Sequence edits in a minibinder against an archaeal DUF2240 family protein

Target sequence: MSDELKNILASIFRMGKGSSLSRVEMRNLLVYNLRWFSPEKADRVVESAISSGLVRTEKDGMIVPAFDISSVKLDIDYTPPRDLDLEKMVRPLFERLIDTIMTTGLDRKETVRSINKKVTELNMIFPCAAVFVGIERGADMSAFYPEIENSILFQEGSRVA

Starting binder sequence: SEEDREIMKRFFSAQVEAVEKGDNSLLFKLVSTFHDFLEGVRNKSPKAQEAIELFEELKKQLQ

Backbone model:
């Protein structure tokens, strides 16, 4: 969790009318008002804020800060670093996989059950099985492939060794 | 090894392609061959090379 994420969140919540923002409002502030991120990167920022616990989701779907916005010191011309490593800000891989599969219409329990069934059937680790479930559901899982190939498949080889 | 990592990536890519095509029979064959490869690497046996050769044959079925 980096101070940069707090800086980004303080910036958008200070621009809002109230103490809460929807996911769409947060994304639009980052993309269109501030012009800091592409839509895809803005979505990753919002997901990271939720998974890190820096914000929480209310019953009505609105998102509120879980830290003191006024404690963040920002220069008037603050912008995030261009080399911001969004991968370090992103939620655990298994949570991101589950959420992506859920966009196809399964709830979380159904999603985890499907993945675990695939794990057992193929004797594969959870992240690989989740990719296969997502593809079968019609989700675009391609964003996960580099992470899986470069870190997760290597861990499978280490298990064998 | 770096060679083993590249081979594992190729297995994964082929498995993904089989899933995309809905060919579960081929997917099972690719996964089984991948496990044979891993076992061969672990035991330092010729089973690893035999798995690579079968993998290349199975890839032709994706075309």
């Amino acid at each position: 969790m980096s101070d940069e994420l707090k800086n980004i969140l303080a910036s958008i919540f200070r621009m809002g009318k109230g103490s809460s923002l929807s996911r769409v409002e947060m994304r639009n502030l980052l993309v269109y008002n501030l012009r800091w991120f592409s839509p895809e990167k803005a979505d990753r920022v919002v997901e990271s804020a939720i998974s890190s616990g820096l914000v929480r989701t209310e019953k009505d779907g609105m998102i509120v800060p879980a830290f003191d916005i006024s404690s963040v010191k920002l220069d008037i011309d603050y912008t995030p670093p261009r080399d911001l490593d969004l991968e370090k800000m992103v939620r655990p891989l298994f949570e991101r996989l589950i959420d992506t599969i859920m966009t196809t219409g399964l709830d979380r329990k159904e999603t985890v059950r499907s993945i675990n069934k695939k794990v057992t059937e193929l004797n594969m680790i959870f992240p690989c099985a989740a990719v296969f479930v997502g593809i079968e559901r019609g989700a675009d899982m391609s964003a996960f492939y580099p992470e899986i190939e470069n870190s997760i498949l290597f861990q499978e080889g280490s298990r064998v060794a | 090894s770096e060679e083993d990592r590249e081979i594992m990536k190729r297995f994964f890519s082929a498995q993904v392609e089989a899933v995309e095509k809905g060919d579960n029979s081929l997917l099972f064959k690719l996964v089984s061959t991948f496990h044979d490869f891993l076992e061969g690497v672990r035991n330092k046996s010729p089973k690893a090379q035999e798995a690579i050769e079968l993998f290349e044959e199975l890839k032709k079925q994706l075309q």

All structures and binding effects described here come from computation, not from measurement.

Mutant 1 carries K9S, F12A and V16N, and its predicted affinity is much lower than that of the starting design, which remains the incumbent. All three sit on binder helix 1, where Lys9 meets target Glu149, Phe12 lies against Cys128, Phe132, Tyr145, Ile148 and Glu149, and Val16 touches Ile135 and Tyr145. The mutant has no reliable pose, plausibly because small or polar side chains leave this largely hydrophobic surface uncovered.

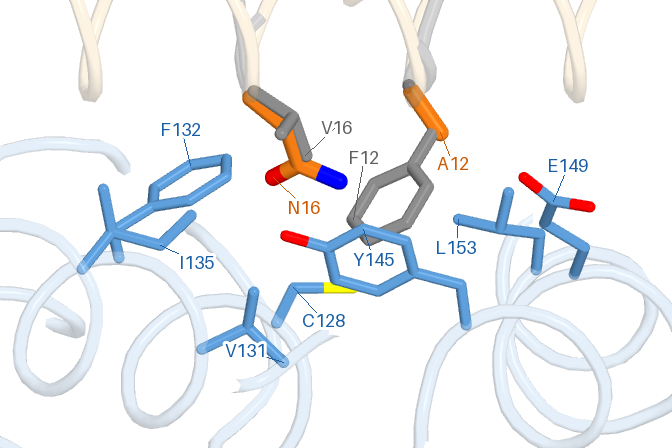
F12A and V16N overlaid on the incumbent's pose near target Cys128, Phe132, Ile135 and Tyr145, with old side chains gray, new ones orange and target residues blue. Throughout, dashed lines are the polar contacts of just the one model drawn; the discussion ignores those that don't recur across predictions.

Mutant 2 combines R5M, Q15M and L54R. Predicted affinity is higher, making it the incumbent. On helix 1, Met5 reaches target Leu153, where arginine had no steady partner, and Met15 adds target Met124 to glutamine's contact with Phe132. Binder Phe34 also gains Met124, while position 54 on helix 3 stays off the interface. Added nonpolar contact is the likely benefit, though no edit is isolated.

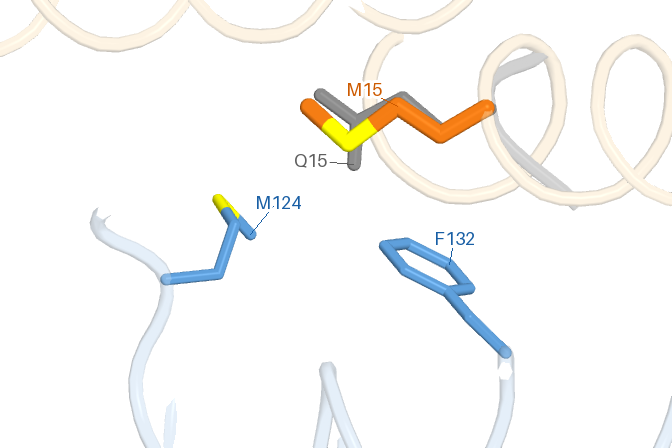
Q15M beside target Met124 and Phe132.

Mutant 3, with S1N, K9R and E20I, has much lower predicted affinity and is discarded. In the incumbent, terminal Ser1 has no steady contact, while Lys9 and Glu20 on helix 1 rest on target Glu149 and Ile135. The mutant cannot be placed reliably. These contacts do not explain why, since arginine keeps the charge and isoleucine would seem to suit Ile135.

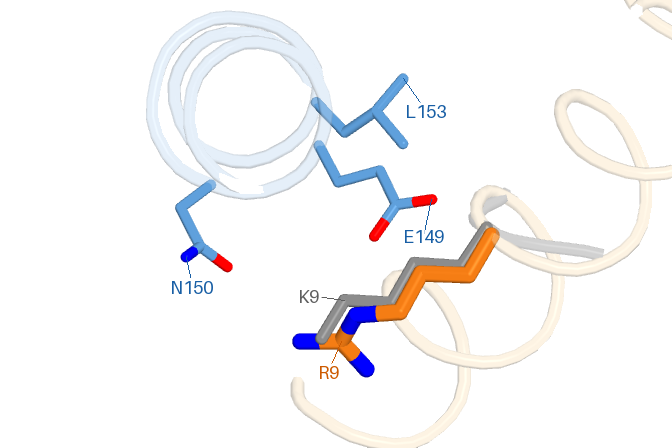
K9R overlaid on the incumbent's pose near target Glu149, Asn150 and Leu153.

Mutant 4 introduces F28H and V31A, which raise predicted affinity and are carried forward. On helix 2, Phe28 only grazes target Glu121 in the incumbent, whereas His28 settles against Leu122. Ala31 keeps valine's contact with Leu122 but gives up Met124. Smaller side chains may let this helix sit more comfortably on the target.

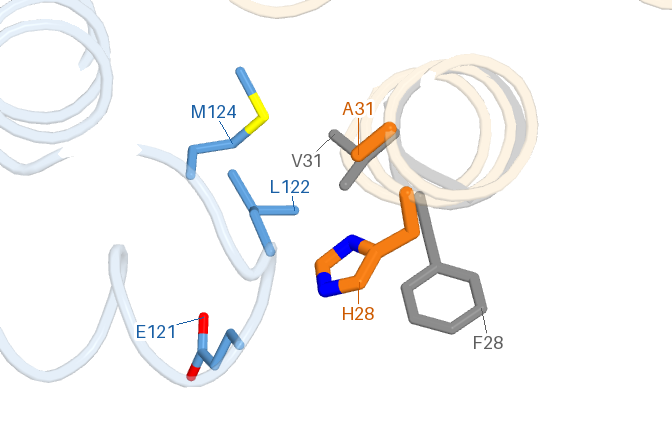
V31A and F28H beside target Glu121, Leu122 and Met124.

Mutant 5 makes the edits V16I, H35M and L38Q, leaving predicted affinity about the same and the incumbent in place. Ile16 adds target Ile135 to valine's Tyr145 contact, and binder Phe12 gains Val131 and Phe132. On helix 2, Gln38 hydrogen-bonds to target Glu156, which leucine simply touched, but Met35 cannot keep histidine's hydrogen bonds to the backbone of Leu122 and Asn123. Contacts with target Leu153 and Val160 also lapse, so gains and losses may cancel.

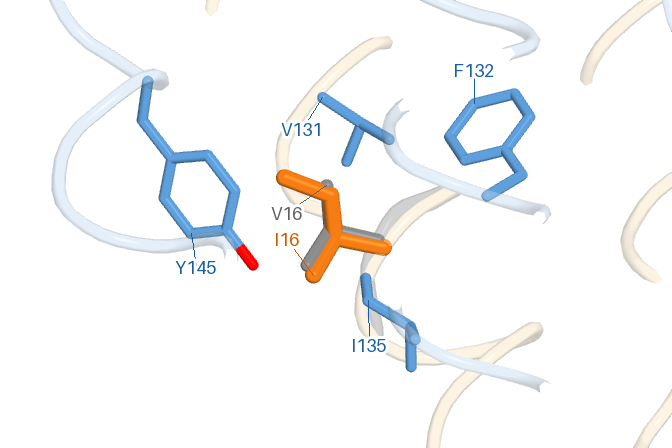
V16I beside target Val131, Phe132, Ile135 and Tyr145.

Mutant 6 contains F12R, S13G and A31G. Predicted affinity is much lower, and the edits are dropped. No dependable pose emerges. Arginine probably suits the site of binder Phe12 poorly, bringing charge among target Cys128, Ile148 and Ile152. The glycines replace Ser13, which skims target Glu149, and Ala31, which touches Leu122, and may loosen both helices.

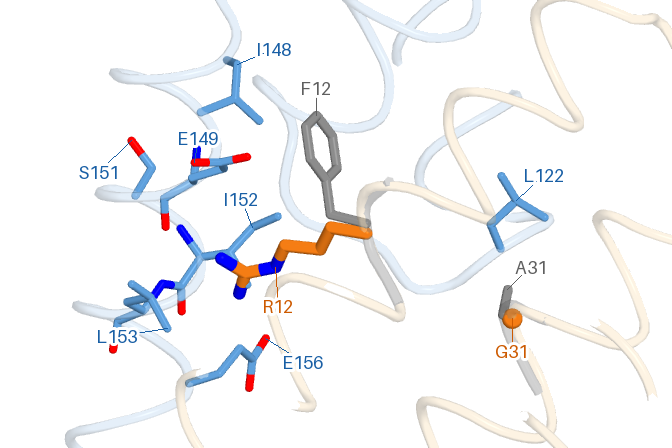
F12R and A31G overlaid on the incumbent's pose near target Leu122, Ile148, Glu149 and Ile152.

Mutant 7 brings together F12Y, H28K and L38V, with predicted affinity much lower than the retained incumbent's. Tyr12 keeps target Cys128, Ile148 and Ile152 and gains Phe132, but loses Tyr145 and Glu149. Lys28 leaves target Leu122 and only brushes Glu121, while Val38 trades Glu156 for Val160. An added hydroxyl in a mostly nonpolar site and weaker coverage of Leu122 are both plausible costs.

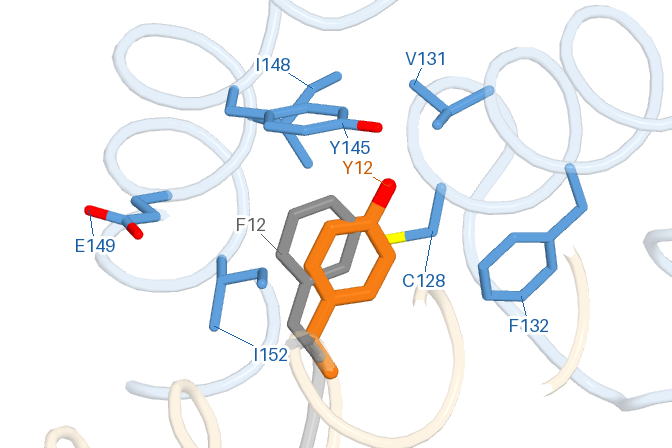
F12Y among target Cys128, Phe132, Tyr145, Ile148 and Ile152.

Mutant 8 pairs K9E with A31G. Predicted affinity falls steeply, so neither is kept. Binder Lys9 lies along target Glu149 and Leu153, whereas Glu9 loses Leu153 and puts a negative charge beside Glu149, which is probably repulsive. Gly31 lacks the methyl group that met target Leu122 and only just reaches Met124. Either edit could account for the decline.

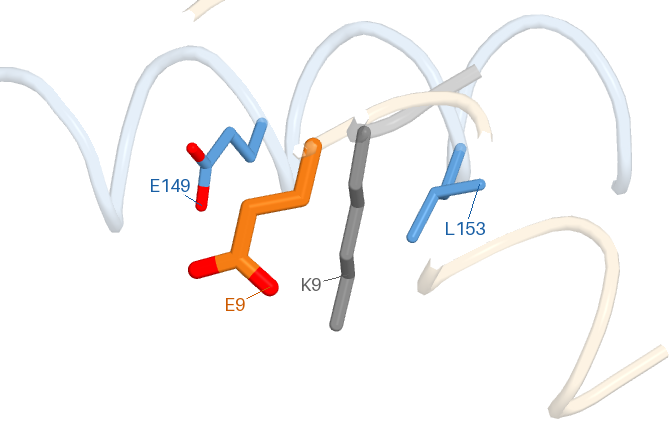
K9E beside target Glu149 and Leu153.

Mutant 9 has L27V, F34M and L38M, and its predicted affinity is lower, leaving the incumbent unchanged. Along helix 2, leucine at position 27 spans target Leu122 and Phe132, but the shorter valine reaches only Leu122. Met34 preserves the contact with target Met124, while Met38 holds Glu156 more loosely than leucine does. Binder Met8 and Lys9 also lose Leu153, suggesting thinner packing overall.

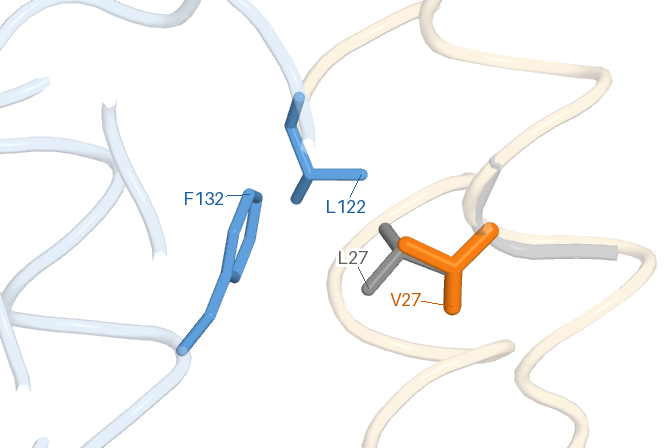
L27V beside target Leu122 and Phe132.

Mutant 10 carries F12I, L27K and F34R. Its predicted affinity is far lower, and it is set aside. The model finds no convincing pose. Binder Leu27 and Phe34 cover target Leu122, Phe132 and Met124, nonpolar partners that offer nothing to balance a positive charge. Isoleucine at position 12 stays hydrophobic but may not fill the space of the ring.

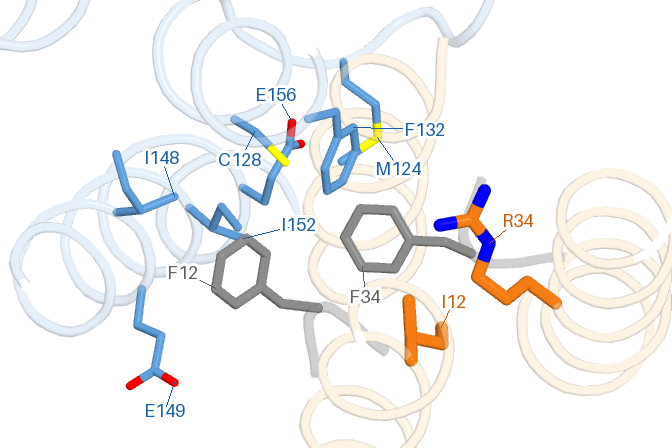
F12I and F34R overlaid on the incumbent's pose near target Met124, Cys128, Phe132 and Ile152.

Mutant 11, bearing M5I, F12K and V16T, shows much lower predicted affinity and is not kept. Its placement is uncertain. The edits alter helix 1 where Met5 meets target Leu153, Phe12 meets Cys128, Ile148 and Ile152, and Val16 meets Tyr145. Burying lysine is the likeliest penalty, although threonine also makes this face more polar.

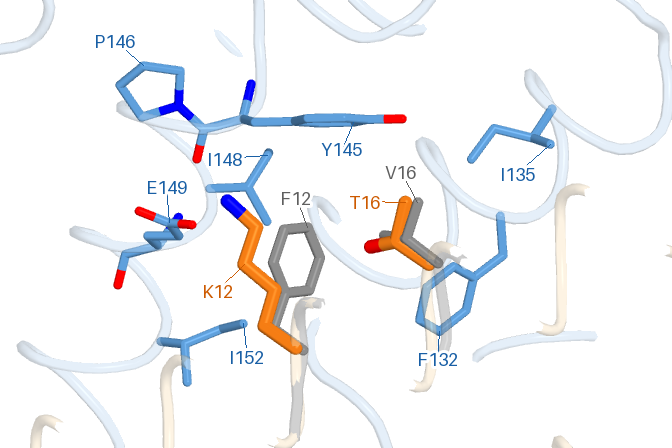
F12K and V16T overlaid on the incumbent's pose near target Phe132, Ile135, Tyr145 and Ile148.

Mutant 12 applies F34E and H35S. Predicted affinity is much lower, and the incumbent stands. No trustworthy pose is obtained. Both helix 2 positions face a target loop, with Phe34 on Met124 and His35 hydrogen-bonded to the backbone of Leu122 and Asn123. Glutamate is a poor partner for methionine, and serine may be too short to make those bonds.

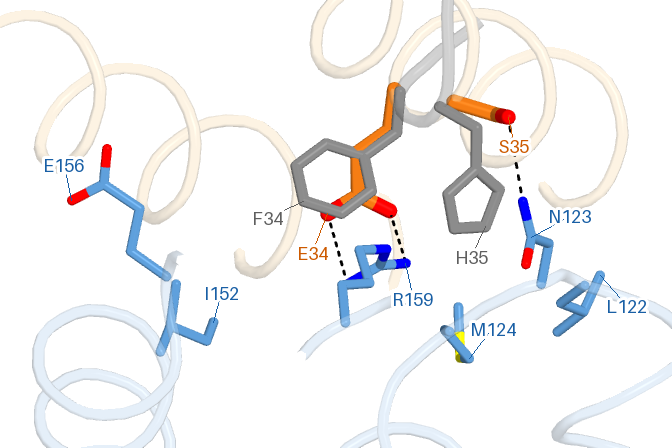
H35S and F34E overlaid on the incumbent's pose near target Leu122, Asn123 and Met124.

Mutant 13 combines V19I, E20N and L38M, giving much lower predicted affinity, and is dropped. On helix 1, Ile19 keeps valine's contacts with target Phe132 and Ile135 and adds Glu136. Position 20 remains peripheral, and Met38 only skims target Glu156. Binder Lys9 loses Leu153 and Val41 loses Val160. These modest shifts do not explain so large a decline.

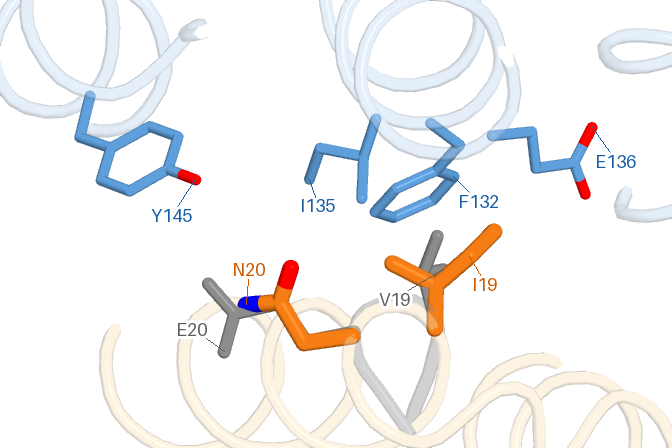
V19I and E20N beside target Phe132, Ile135, Glu136 and Tyr145.

Mutant 14 introduces K9R, L27Y and R42Q. Predicted affinity drops sharply, and none is retained. The pose is unresolved. Tyrosine may be too bulky where binder Leu27 fits against target Leu122 and Phe132. Arg42 on helix 2 only brushes target Arg159, but K9R, facing Glu149 and Leu153, also appears in mutant 3 and could contribute.

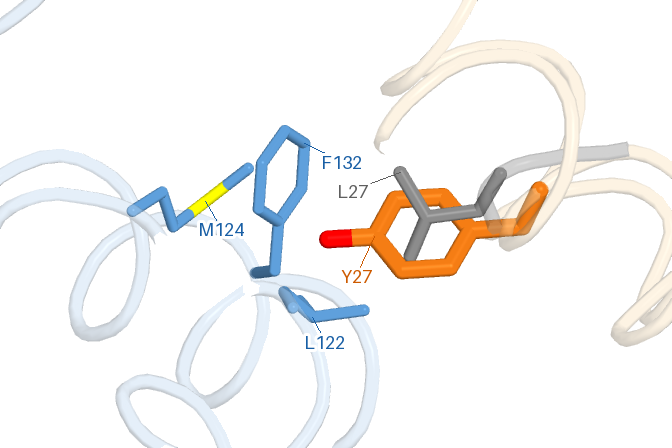
L27Y beside target Leu122, Met124 and Phe132.

Mutant 15, with K9R, F12V and F34Y, has far lower predicted affinity than the incumbent, which stays. It has no well-defined pose. Valine probably underfills the site of binder Phe12 between target Cys128, Tyr145 and Ile152, and Tyr34 would add a hydroxyl near Met124. Their effects cannot be separated from that of K9R.

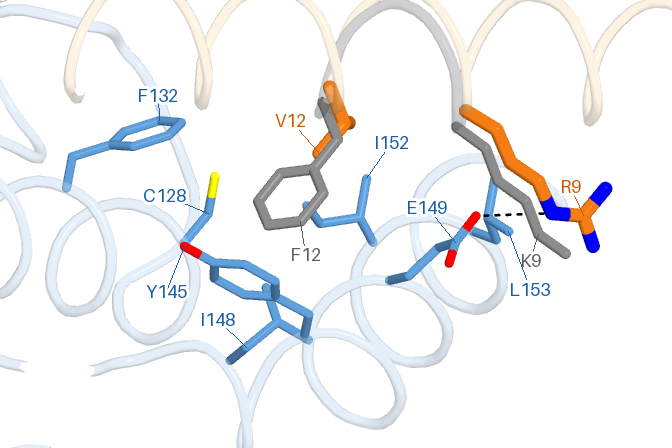
F12V and K9R beside target Cys128, Tyr145, Glu149, Ile152 and Leu153.

Mutant 16 contains E6Q, A31V and H35N. Predicted affinity is lower, so the incumbent holds. Position 6 on helix 1 has no steady contact in either form. Val31 adds target Met124 to Leu122, but Asn35 bonds only to the Asn123 backbone, losing histidine's bond to Leu122. Binder Lys9 also loses Leu153. The larger valine may hold helix 2 slightly away from the loop.

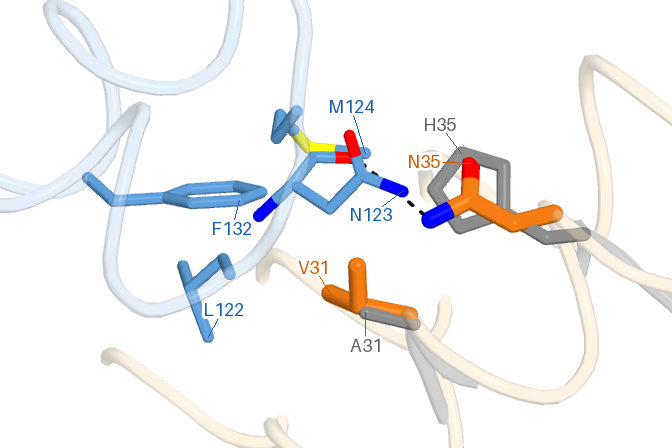
H35N and A31V beside target Leu122, Asn123 and Met124.

Mutant 17 carries V16I, H35N and V41N, has higher predicted affinity and becomes the incumbent. Ile16 adds target Ile135 to Tyr145, and binder Phe12 gains Phe132. With Ala31 present, Asn35 bonds to the backbone of both target Leu122 and Asn123, as histidine did. Asn41 on helix 2 gives up valine's contact with target Val160. Fuller packing with intact hydrogen bonds may explain the gain, but no edit earns sole credit.

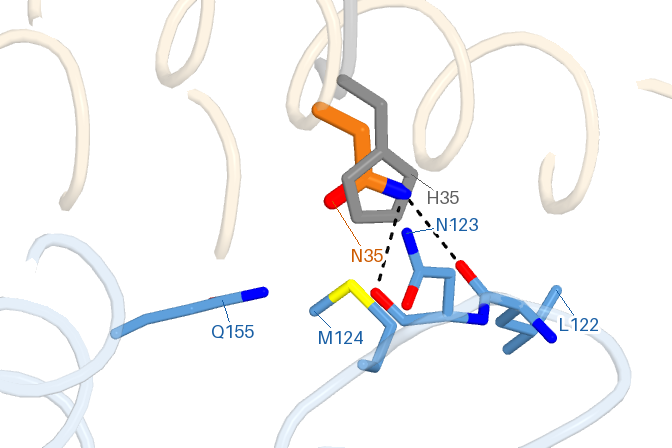
H35N beside target Leu122, Asn123, Met124 and Gln155.

Mutant 18 makes the edits I16V, L38V and E56Q. Predicted affinity is essentially unchanged, and the incumbent is kept. Val16 still touches target Ile135 and Tyr145, though binder Phe12 loses Phe132. Val38 retains target Glu156, and position 56 on helix 3 remains off the interface. These positions appear tolerant, which argues against V16I alone driving mutant 17 or L38V alone harming mutant 7.

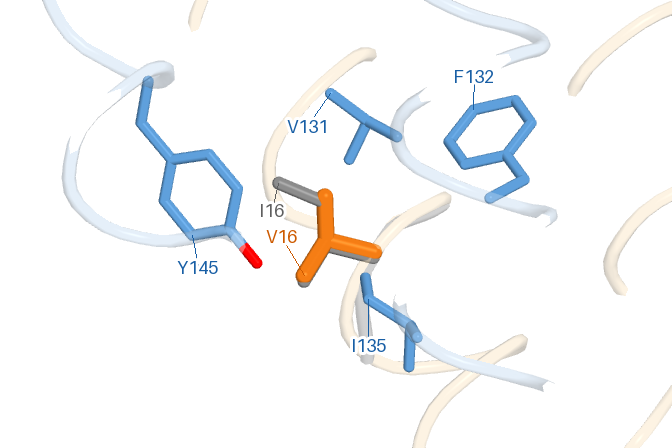
I16V beside target Val131, Phe132, Ile135 and Tyr145.

The best design overall is mutant 17, which accumulates R5M, Q15M, V16I, F28H, V31A, H35N, V41N and L54R. Its modelled interface is confident, and its predicted affinity is much higher than the starting design's.

Final binder sequence: SEEDMEIMKRFFSAMIEAVEKGDNSLLHKLASTFNDFLEGNRNKSPKAQEAIERFEELKKQLQ

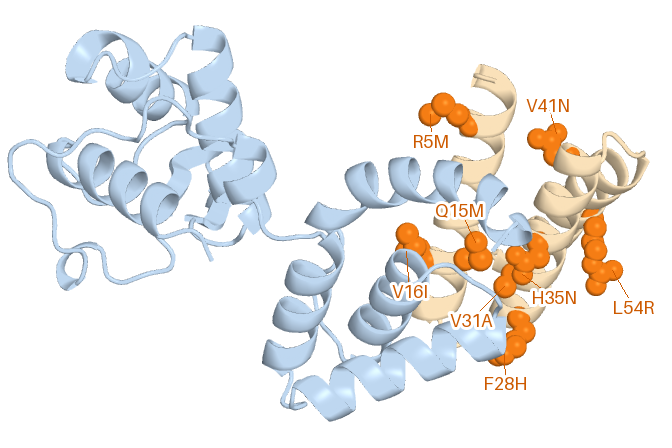
The final complex, with the target pale blue, the binder pale orange and side chains that differ from the start as orange spheres.

The predictions favor a largely hydrophobic helix 1 centered on binder Phe12, which contacts target Cys128, Val131, Phe132, Tyr145, Ile148, Glu149 and Ile152. Around it, they favor methionines at binder positions 5 and 8 for target Leu153, methionine at 15 for Met124 and Phe132, isoleucine or valine at 16 and valine at 19 for Ile135, and lysine at 9 beside Glu149.

On helix 2, the predictions favor binder Leu27, His28, a small Ala31 and Phe34 over target Leu122 and Met124. Position 35 appears to want a side chain such as asparagine or histidine that can hydrogen-bond to the backbone of target Leu122 and Asn123. Position 38 seems to accept leucine, valine or glutamine against target Glu156.

Every mutant replacing binder Phe12 or Lys9 has much lower predicted affinity, although each also carries other edits. The predictions likewise disfavor charge at binder positions 27 and 34, glycine at 31 and an acidic side chain facing target Glu149.